# Side-chain changes in a minibinder against a SIMPL domain-containing protein

The binder covers a surface where a helix lies beside a β-strand and its adjoining loop on the target, a SIMPL domain-containing protein from Salipaludibacillus agaradhaerens. The sequence used may represent one domain of that protein. All structures here are models, so every effect on binding is a prediction and none is a measurement.

Target sequence: MYYLYGEQRYSSLSRSITVMGEGAVRTIPDTATIQIGVVTEGDELSEVQRRNALIMGEVMDVLGDSGIPKENIQTTVYTVQPRYHFVDGQQVFDTYDVTNQVTVTLPTVEGLGDIVDLAVNAGANYISHISFSLGDDAYYYKIALNRAIEDAVAKAVSLSDTLNLTLDTTPVKIEEESYDLVRPLRTLAMETMMATPIEPGDLEITARVKARFRY

Starting binder, 70 residues: REYNYFDIFRPMFRAFLEEFGEDAGNFDFDSPEFREFFRREFRKYQPDASEFEIKILQRVFAAFVKRELQ

Predicted complex (target, then binder):
Amino acid sequence: MYYLYGEQRYSSLSRSITVMGEGAVRTIPDTATIQIGVVTEGDELSEVQRRNALIMGEVMDVLGDSGIPKENIQTTVYTVQPRYHFVDGQQVFDTYDVTNQVTVTLPTVEGLGDIVDLAVNAGANYISHISFSLGDDAYYYKIALNRAIEDAVAKAVSLSDTLNLTLDTTPVKIEEESYDLVRPLRTLAMETMMATPIEPGDLEITARVKARFRY
Amino acid sequence: REYNYFDIFRPMFRAFLEEFGEDAGNFDFDSPEFREFFRREFRKYQPDASEFEIKILQRVFAAFVKRELQ
């Protein structure tokens, strides 16, 4: 009687080709996020905070009047920082800095400049954390995923043709790689090593699959 | 550390005055000359800035300049 029970060999082996398929889609961001705020300074904290609140109120009024929904404006930072300078090696109090900022999310990137102009004219003097994204990144990921599967099939076909094999193009196993590949504009420009940044397709969403085929 | 872009804009404002000073009061901030100036000067501080970020931030800088000229 033949054995190798825990080490089944011949009957459990199958001839297969395993490949990694990659797919990508390039698109233009349709969503912008920015932090907008007011910095005030002075030597009496209560007065500095009062001026900050008044100016920030005007900024918030302008943002609201421009049509930005309240849920798209989130107060995210309020800080008080004493500032010092040195005189003859001694730390000397200089002023209080009060920073008040909101995070604004816009379902458009083209309108961001107009919103910032309005905020700055109303008294905003703090701008940071500008980022661009896609509101519906799942839609673009599905496209990238389909392209990754097509790439895997094409690779398996190419390998089987080179080896004179008859490939079954129905995969026996597909594994999707964990997804989180929407890249910021700055990262894409660096990775492509472009001399002039940013053409249509400023964001790249990628997908990767591992596919196993029998032959 | 978090950067306030207006800390970058102050030295850029001095460069703006050096390059365009006589015309600053009637300057066309939609001109190609302004776009090239902003791109060149801003990338000294943010070399990785995308054209998309530059497009947005040049408008912010224009508002800053207009405010400083008042």

The target helix presents nonpolar L112, V116 and V120 alongside acidic D114 and D117. The strand runs from N125 to S128 and leads on to H129, I130 and F132. The binder meets the strand with its N-terminal loop and the start of helix 1, while its helix 3 lies across the target helix, I130 and F132.

Each trial mutates the working design, meaning the best binder so far, and is compared with it. All mutations are in the binder.

## The target strand and the neighbouring helix

Trial 1 makes E2D in the N-terminal loop, and predicted binding is essentially unchanged. E2 rests against target H129 and forms a hydrogen bond with it, whereas the shorter aspartate only grazes the histidine. Elsewhere, binder R59 loses its contact with target G113 and its salt bridge to D117. These interactions appear to contribute little on balance, and the starting sequence remains the working design.

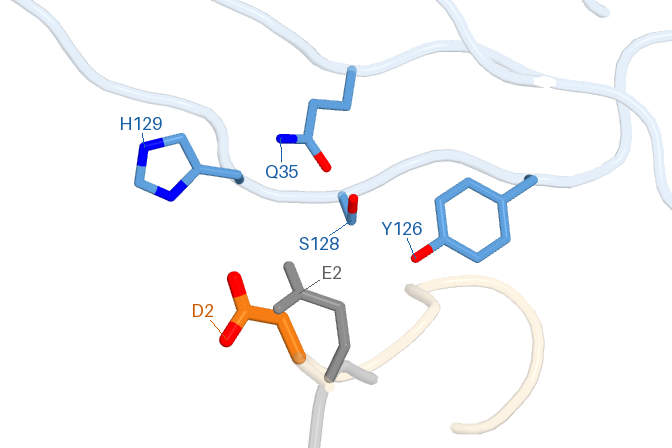
E2D is shown near target Y126, S128 and H129, with the old side chain gray, the new one orange and target residues blue. Throughout, dashed lines are the polar contacts of just the one model drawn; only those that persist from model to model count as bonds in the text.

Trial 2, F6L in helix 1, gives a predicted loss. The phenylalanine ring lies against target V120, N125 and I127, bridging helix and strand. The leucine variant cannot be placed reliably on the target, so its contacts are unknown. Leucine is also hydrophobic but is smaller and lacks a flat face, which suggests that nonpolar character alone is insufficient here. F6 stays.

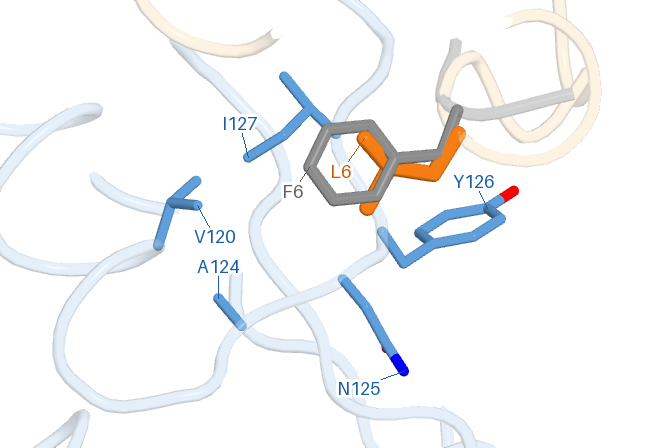
F6L is shown with target V120, N125, Y126 and I127.

With F6R+A49P+S50R+A63R in trial 3, predicted binding is reduced. Before mutation, F6 bridges the target helix and strand, binder A49 and A63 lightly brush target R186 and D117 respectively, and S50 has no consistent partner. The variant has no dependable bound model. A charged arginine in the largely nonpolar site of F6 is a plausible cause, but the effects of the four mutations cannot be separated, and none is kept.

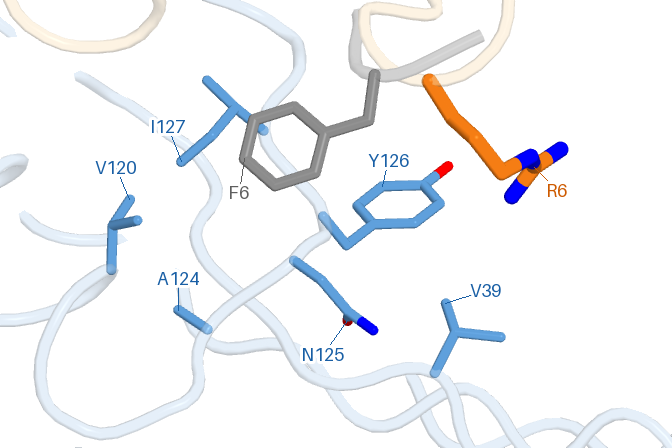
F6R is shown near target V120, N125 and I127, with the variant overlaid on the earlier design's pose.

Trial 4 introduces N4L, which is expected to give a weaker binder. From the N-terminal loop, N4 hydrogen-bonds to the backbone of target N125 and I127 and leans on Y126. An asparagine amide can both donate and accept hydrogen bonds, a good match for exposed strand backbone. A leucine side chain does neither, which may explain why the variant's position on the target is uncertain. N4 is retained.

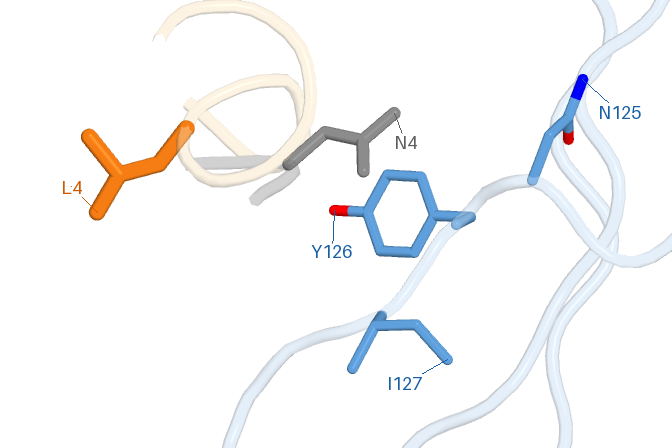
N4L is shown beside target N125, Y126 and I127, with the variant superimposed on the earlier design's pose.

In trial 5, R59Q in helix 3 leaves predicted binding about the same. R59 sits against target G113 and forms salt bridges with D114 and D117, while the neutral glutamine only skims E110 and G113. Binder F52 also picks up a contact with target P200. Salt bridges at a protein surface compete with water and often add little net stability, which may be the case here. The working design keeps R59.

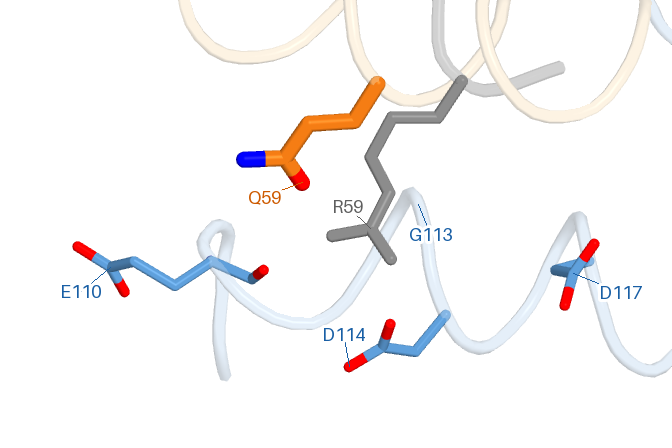
R59Q is shown with target E110, G113, D114 and D117.

Trial 6 combines Y5L+R43P+L57M+A63L, and the result is a predicted loss. Y5 shares a backbone hydrogen bond with target I127 and lies against I127, S128 and I130. Binder L57 also contacts I130, A63 is just within reach of target D117, and R43 has no steady role at the interface. No trustworthy complex emerges for the variant. Losing the tyrosine ring or placing proline in helix 2 could each be responsible, and the whole set is dropped.

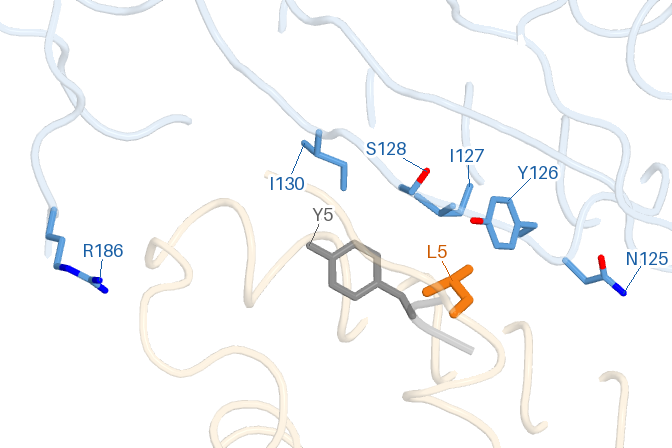
Y5L is shown beside target I127, S128 and I130.

## Helix 3 and the loop before it

Trial 7 makes V60A, and predicted binding is improved. V60 presses against target V116, whereas the smaller alanine makes only light contact with V116, D117, V120 and I127. New contacts appear nearby, between binder F6 and target Y126 and between binder R59 and target D117. One interpretation is that removing the branched side chain lets the surrounding residues settle more closely onto the target. Alanine also favors helical structure more than valine does. V60A enters the working design.

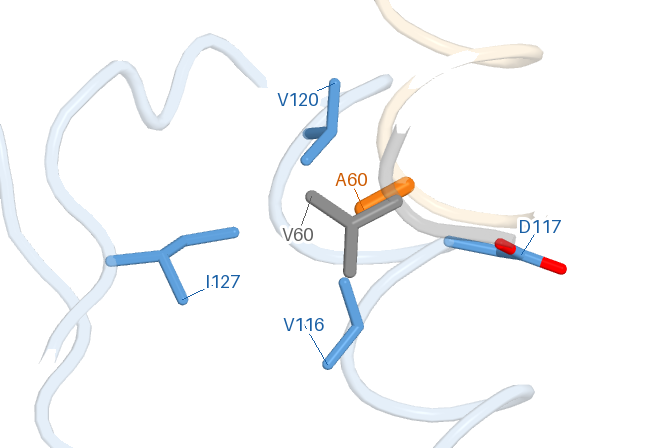
V60A is shown with target V116, D117, V120 and I127.

Trial 8, F52R near the start of helix 3, produces a large predicted gain. The phenylalanine contacts target V109 and F132. Arginine keeps the F132 contact, extends to target P29 and D202, and forms a salt bridge with D202, although binder I56 loses contact with target G113. Arginine probably suits this site because its aliphatic stem can lie along nonpolar residues while its charged tip reaches polar groups beyond them. F52R is carried forward.

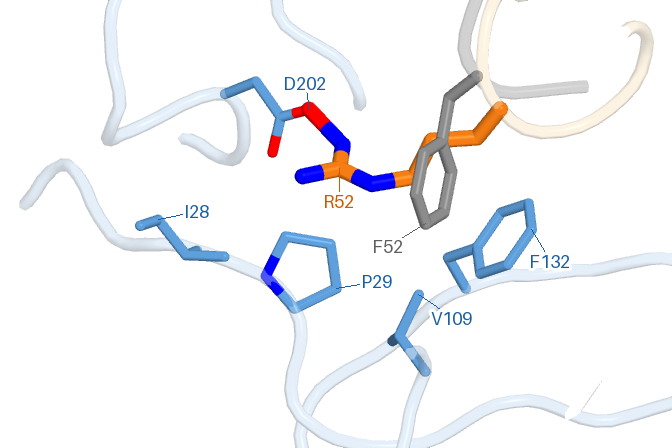
F52R is shown among target P29, V109, F132 and D202.

For D48E in trial 9, predicted binding is effectively unchanged. In the loop before helix 3, D48 has only marginal contact with target R186 and M190. The glutamate variant forms a hydrogen bond to R186 that involves backbone, while binder R67 loses one to the backbone of target A124. The two changes may offset each other, or both may be minor. The mutation is not adopted.

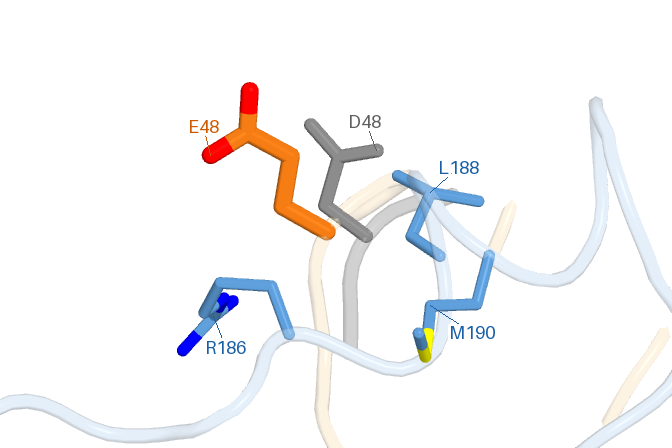
D48E is shown near target R186, L188 and M190.

Trial 10 introduces E2D+E51D+E53Q+F64L, and the variant is expected to be a stronger binder. Position 2 contacts target H129 both before and after. E51 has no regular partner, but D51 rests against target P200. E53 lies loosely near target I130, F132 and R186, whereas Q53 sits against I130 and hydrogen-bonds to its backbone. Position 64 only grazes target V120 with either side chain.

Unlike glutamate, glutamine can donate a hydrogen bond, which makes E53Q an appealing explanation, but this trial does not isolate it. All four mutations join the working design.

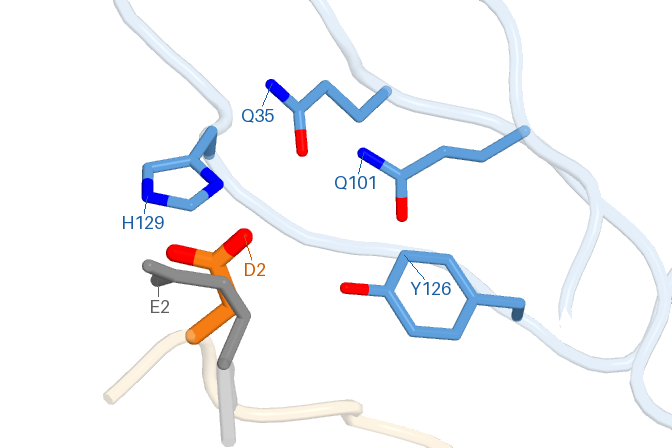
E2D is shown with target Q35, Q101, Y126 and H129.

## Around target V120

In trial 11, F6M sharply reduces predicted binding. In the working design, F6 contacts target V120, N125, Y126 and I127. Methionine retains N125 and I127 but loses V120 and Y126. Together with the leucine result, this suggests that the site needs a broad, rigid ring that spans helix and strand, which a flexible chain replaces poorly. F6 remains in place.

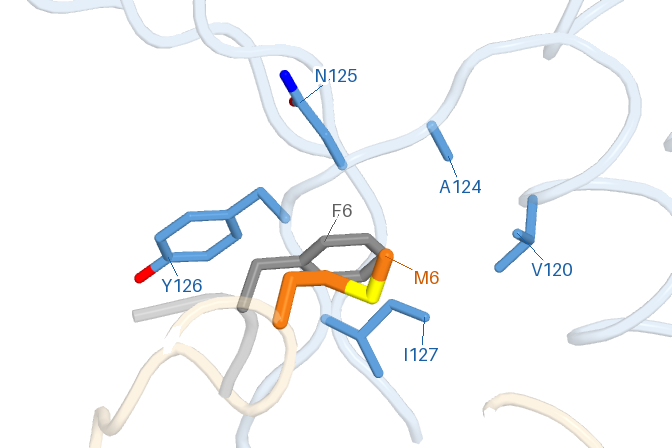
F6M is shown against target V120, N125, Y126 and I127.

Trial 12 tests N4M+A60V+L64F+R67Q and gives a large predicted loss. The set removes the amide of N4, which bonds to the backbone of target N125 and I127, and replaces R67, which bonds to the backbone of V120. It also restores the original, bulkier residues at positions 60 and 64, both near target V120. The bound arrangement can no longer be modelled with confidence. The loss is consistent with the earlier N4L and V60A results, but it cannot be assigned to one mutation, and all are discarded.

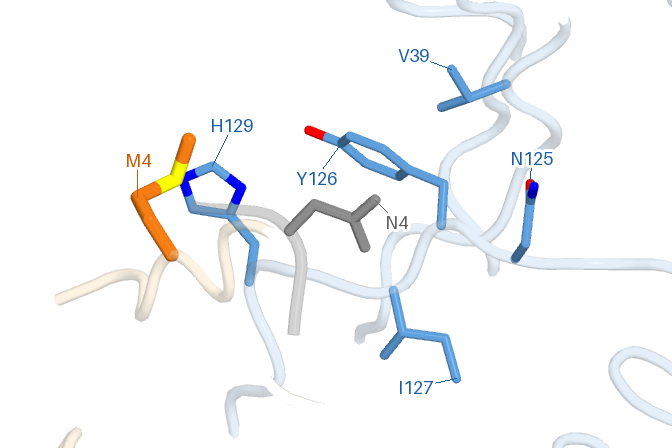
N4M is shown near target N125, Y126 and I127, with the variant laid over the earlier design's pose.

Trial 13 makes E68A near the end of helix 3, and predicted binding is reduced. Neither glutamate nor alanine has a persistent contact with the target, so the contacts do not explain the result. E68 is kept.

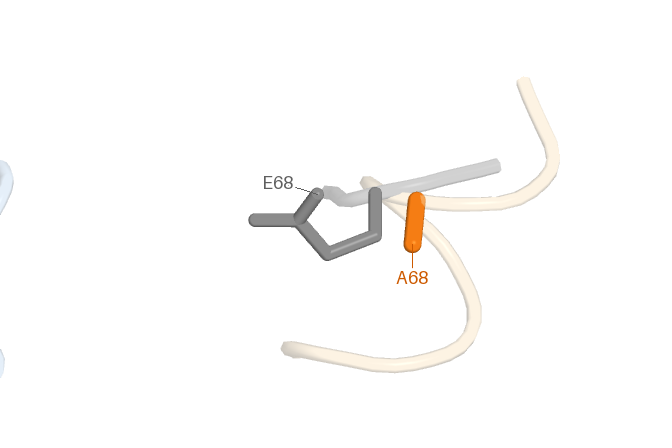
E68A is shown with no target residue close enough to be drawn.

The adjacent mutation R67A, in trial 14, is expected to give a much weaker binder. R67 hydrogen-bonds to the backbone of target V120, near the C-terminal end of the target helix. Backbone carbonyls at such a helix end often lack partners and suit a positively charged donor. Alanine has neither the reach nor the donor group, and the variant lacks a well-defined binding position. R67 therefore appears to anchor this end of the interface, and it is retained.

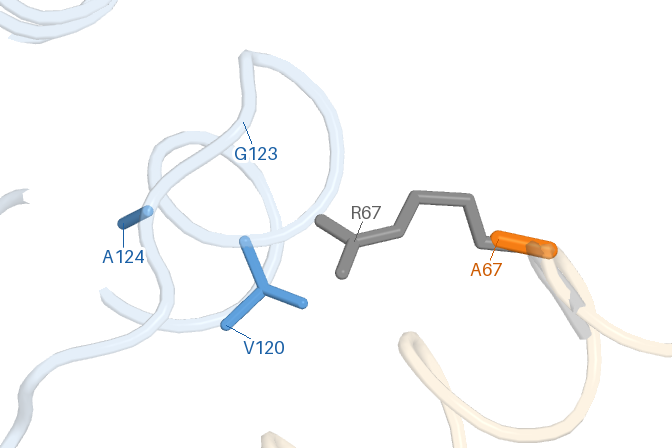
R67A is shown near target V120, G123 and A124, with the variant overlaid on the earlier design's pose.

## Both ends of helix 3 and the residues between

Trial 15, Q53N+I56W+L57F+R67N, brings a large predicted loss. In the working design, Q53 and L57 contact target I130, with Q53 also bonding to its backbone. I56 fits against target L112, V116 and I130, and R67 bonds to the V120 backbone. The mutations shorten both polar side chains and enlarge both nonpolar ones, and the resulting complex is too uncertain to interpret. Crowding is possible, but replacing R67 might be sufficient by itself, given the previous trial. None is carried forward.

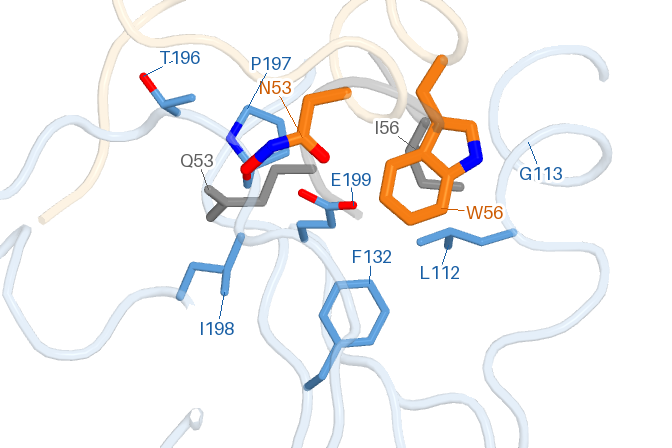
I56W and Q53N are shown with target residues including L112, G113, F132 and I198.

With R52Y in trial 16, predicted binding is reduced. R52 now lies against target P29, F132, P200 and G201 and hydrogen-bonds to the P200 backbone. Tyrosine falls back to V109 and F132, the same partners that phenylalanine had. Both aromatic residues thus miss the loop that arginine reaches. Since R52 no longer shows the D202 salt bridge in the working design, its advantage probably lies in reach and polar contact with that loop more generally. R52 stays.

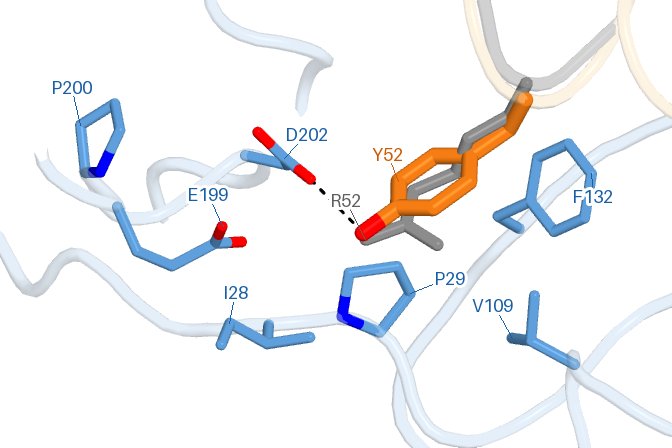
R52Y is shown among target P29, V109, F132, P200 and D202.

Trial 17 reverses an earlier mutation with D51E, and predicted binding is about the same. The contact between D51 and target P200 disappears, the glutamate finds no stable partner, and binder R59 loses its close contact with the surface of target D117. Either acid seems acceptable at position 51. Because E2D was also neutral on its own, E53Q and F64L are the likelier contributors in trial 10, though neither is tested alone. The working design keeps D51.

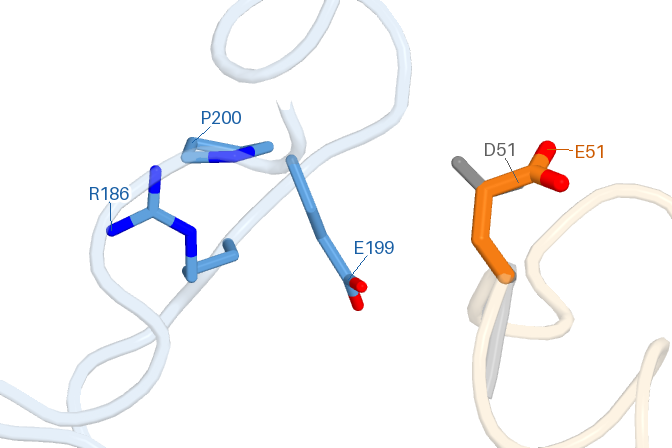
D51E is shown near target R186, E199 and P200.

Trial 18 combines F6M+R14P+V65I+R67K, and predicted binding is greatly reduced. M6 contacts target V120, N125 and I127 but lacks the Y126 contact of F6. K67 keeps the positive charge, yet only brushes target V120 and N121 and loses the backbone hydrogen bond. Positions 14 and 65 make no lasting target contact in either form, although proline could disturb helix 1. Elsewhere, binder I56 and R59 gain contacts with target F132 and D114 respectively, and A63 loses V120. F6M alone already gives a large predicted loss, so the cost of the other mutations is unknown. The set is not adopted.

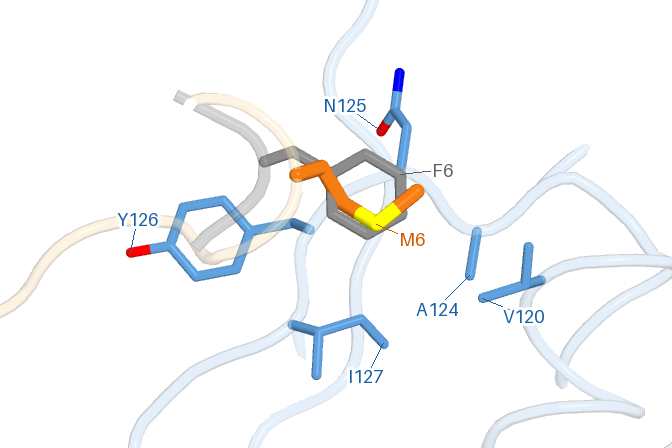
F6M is shown beside target V120, A124, N125, Y126 and I127.

## The complete interface

The best design overall is the one from trial 10, which differs from the start by E2D+E51D+F52R+E53Q+V60A+F64L. It is expected to be a much stronger binder than the starting design, and its interface is modelled with confidence.

Final binder: RDYNYFDIFRPMFRAFLEEFGEDAGNFDFDSPEFREFFRREFRKYQPDASDRQIKILQRAFAALVKRELQ

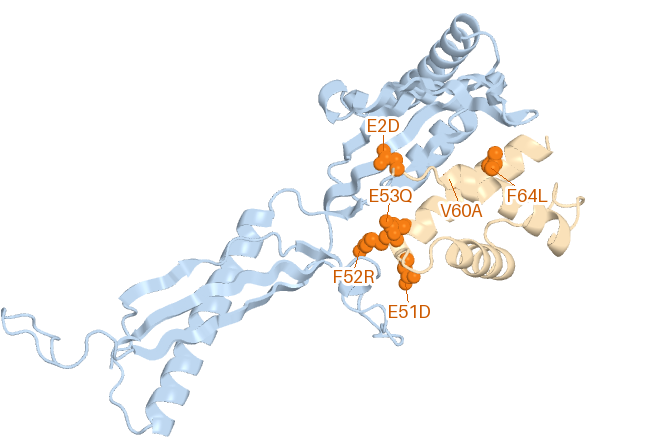
The whole final complex is shown with the target pale blue, the binder pale orange and the side chains that differ from the start as orange spheres.

## What this target wants from a binder

Along the target strand, the predictions favor asparagine at binder position 4, bonding to the backbone of N125 and I127, and phenylalanine at position 6, spanning that strand and V120. Binder Y5 adds backbone pairing with I127 and lies against I130, although its contribution is not tested separately.

On helix 3, the predictions favor a small side chain at position 60, facing target V116, and arginine at positions 52 and 67. R52 runs past target F132 to the loop containing P200, and R67 reaches the V120 backbone. Between them, binder I56 and L57 supply nonpolar contact around target I130, and Q53 bonds to its backbone. These three are supported by the modelled contacts but are only mutated in combination. Positions 2, 48, 51 and 59 tolerate the substitutions tried, even the removal of the R59 salt bridges.

The predictions argue against leucine at position 4, leucine or methionine at 6, phenylalanine or tyrosine at 52, valine at 60, and alanine at 67 or, for reasons that are unclear, at 68. Overall, they favor a binder that fits its nonpolar side chains closely between the target helix and strand and places polar side chains where they can reach exposed target backbone.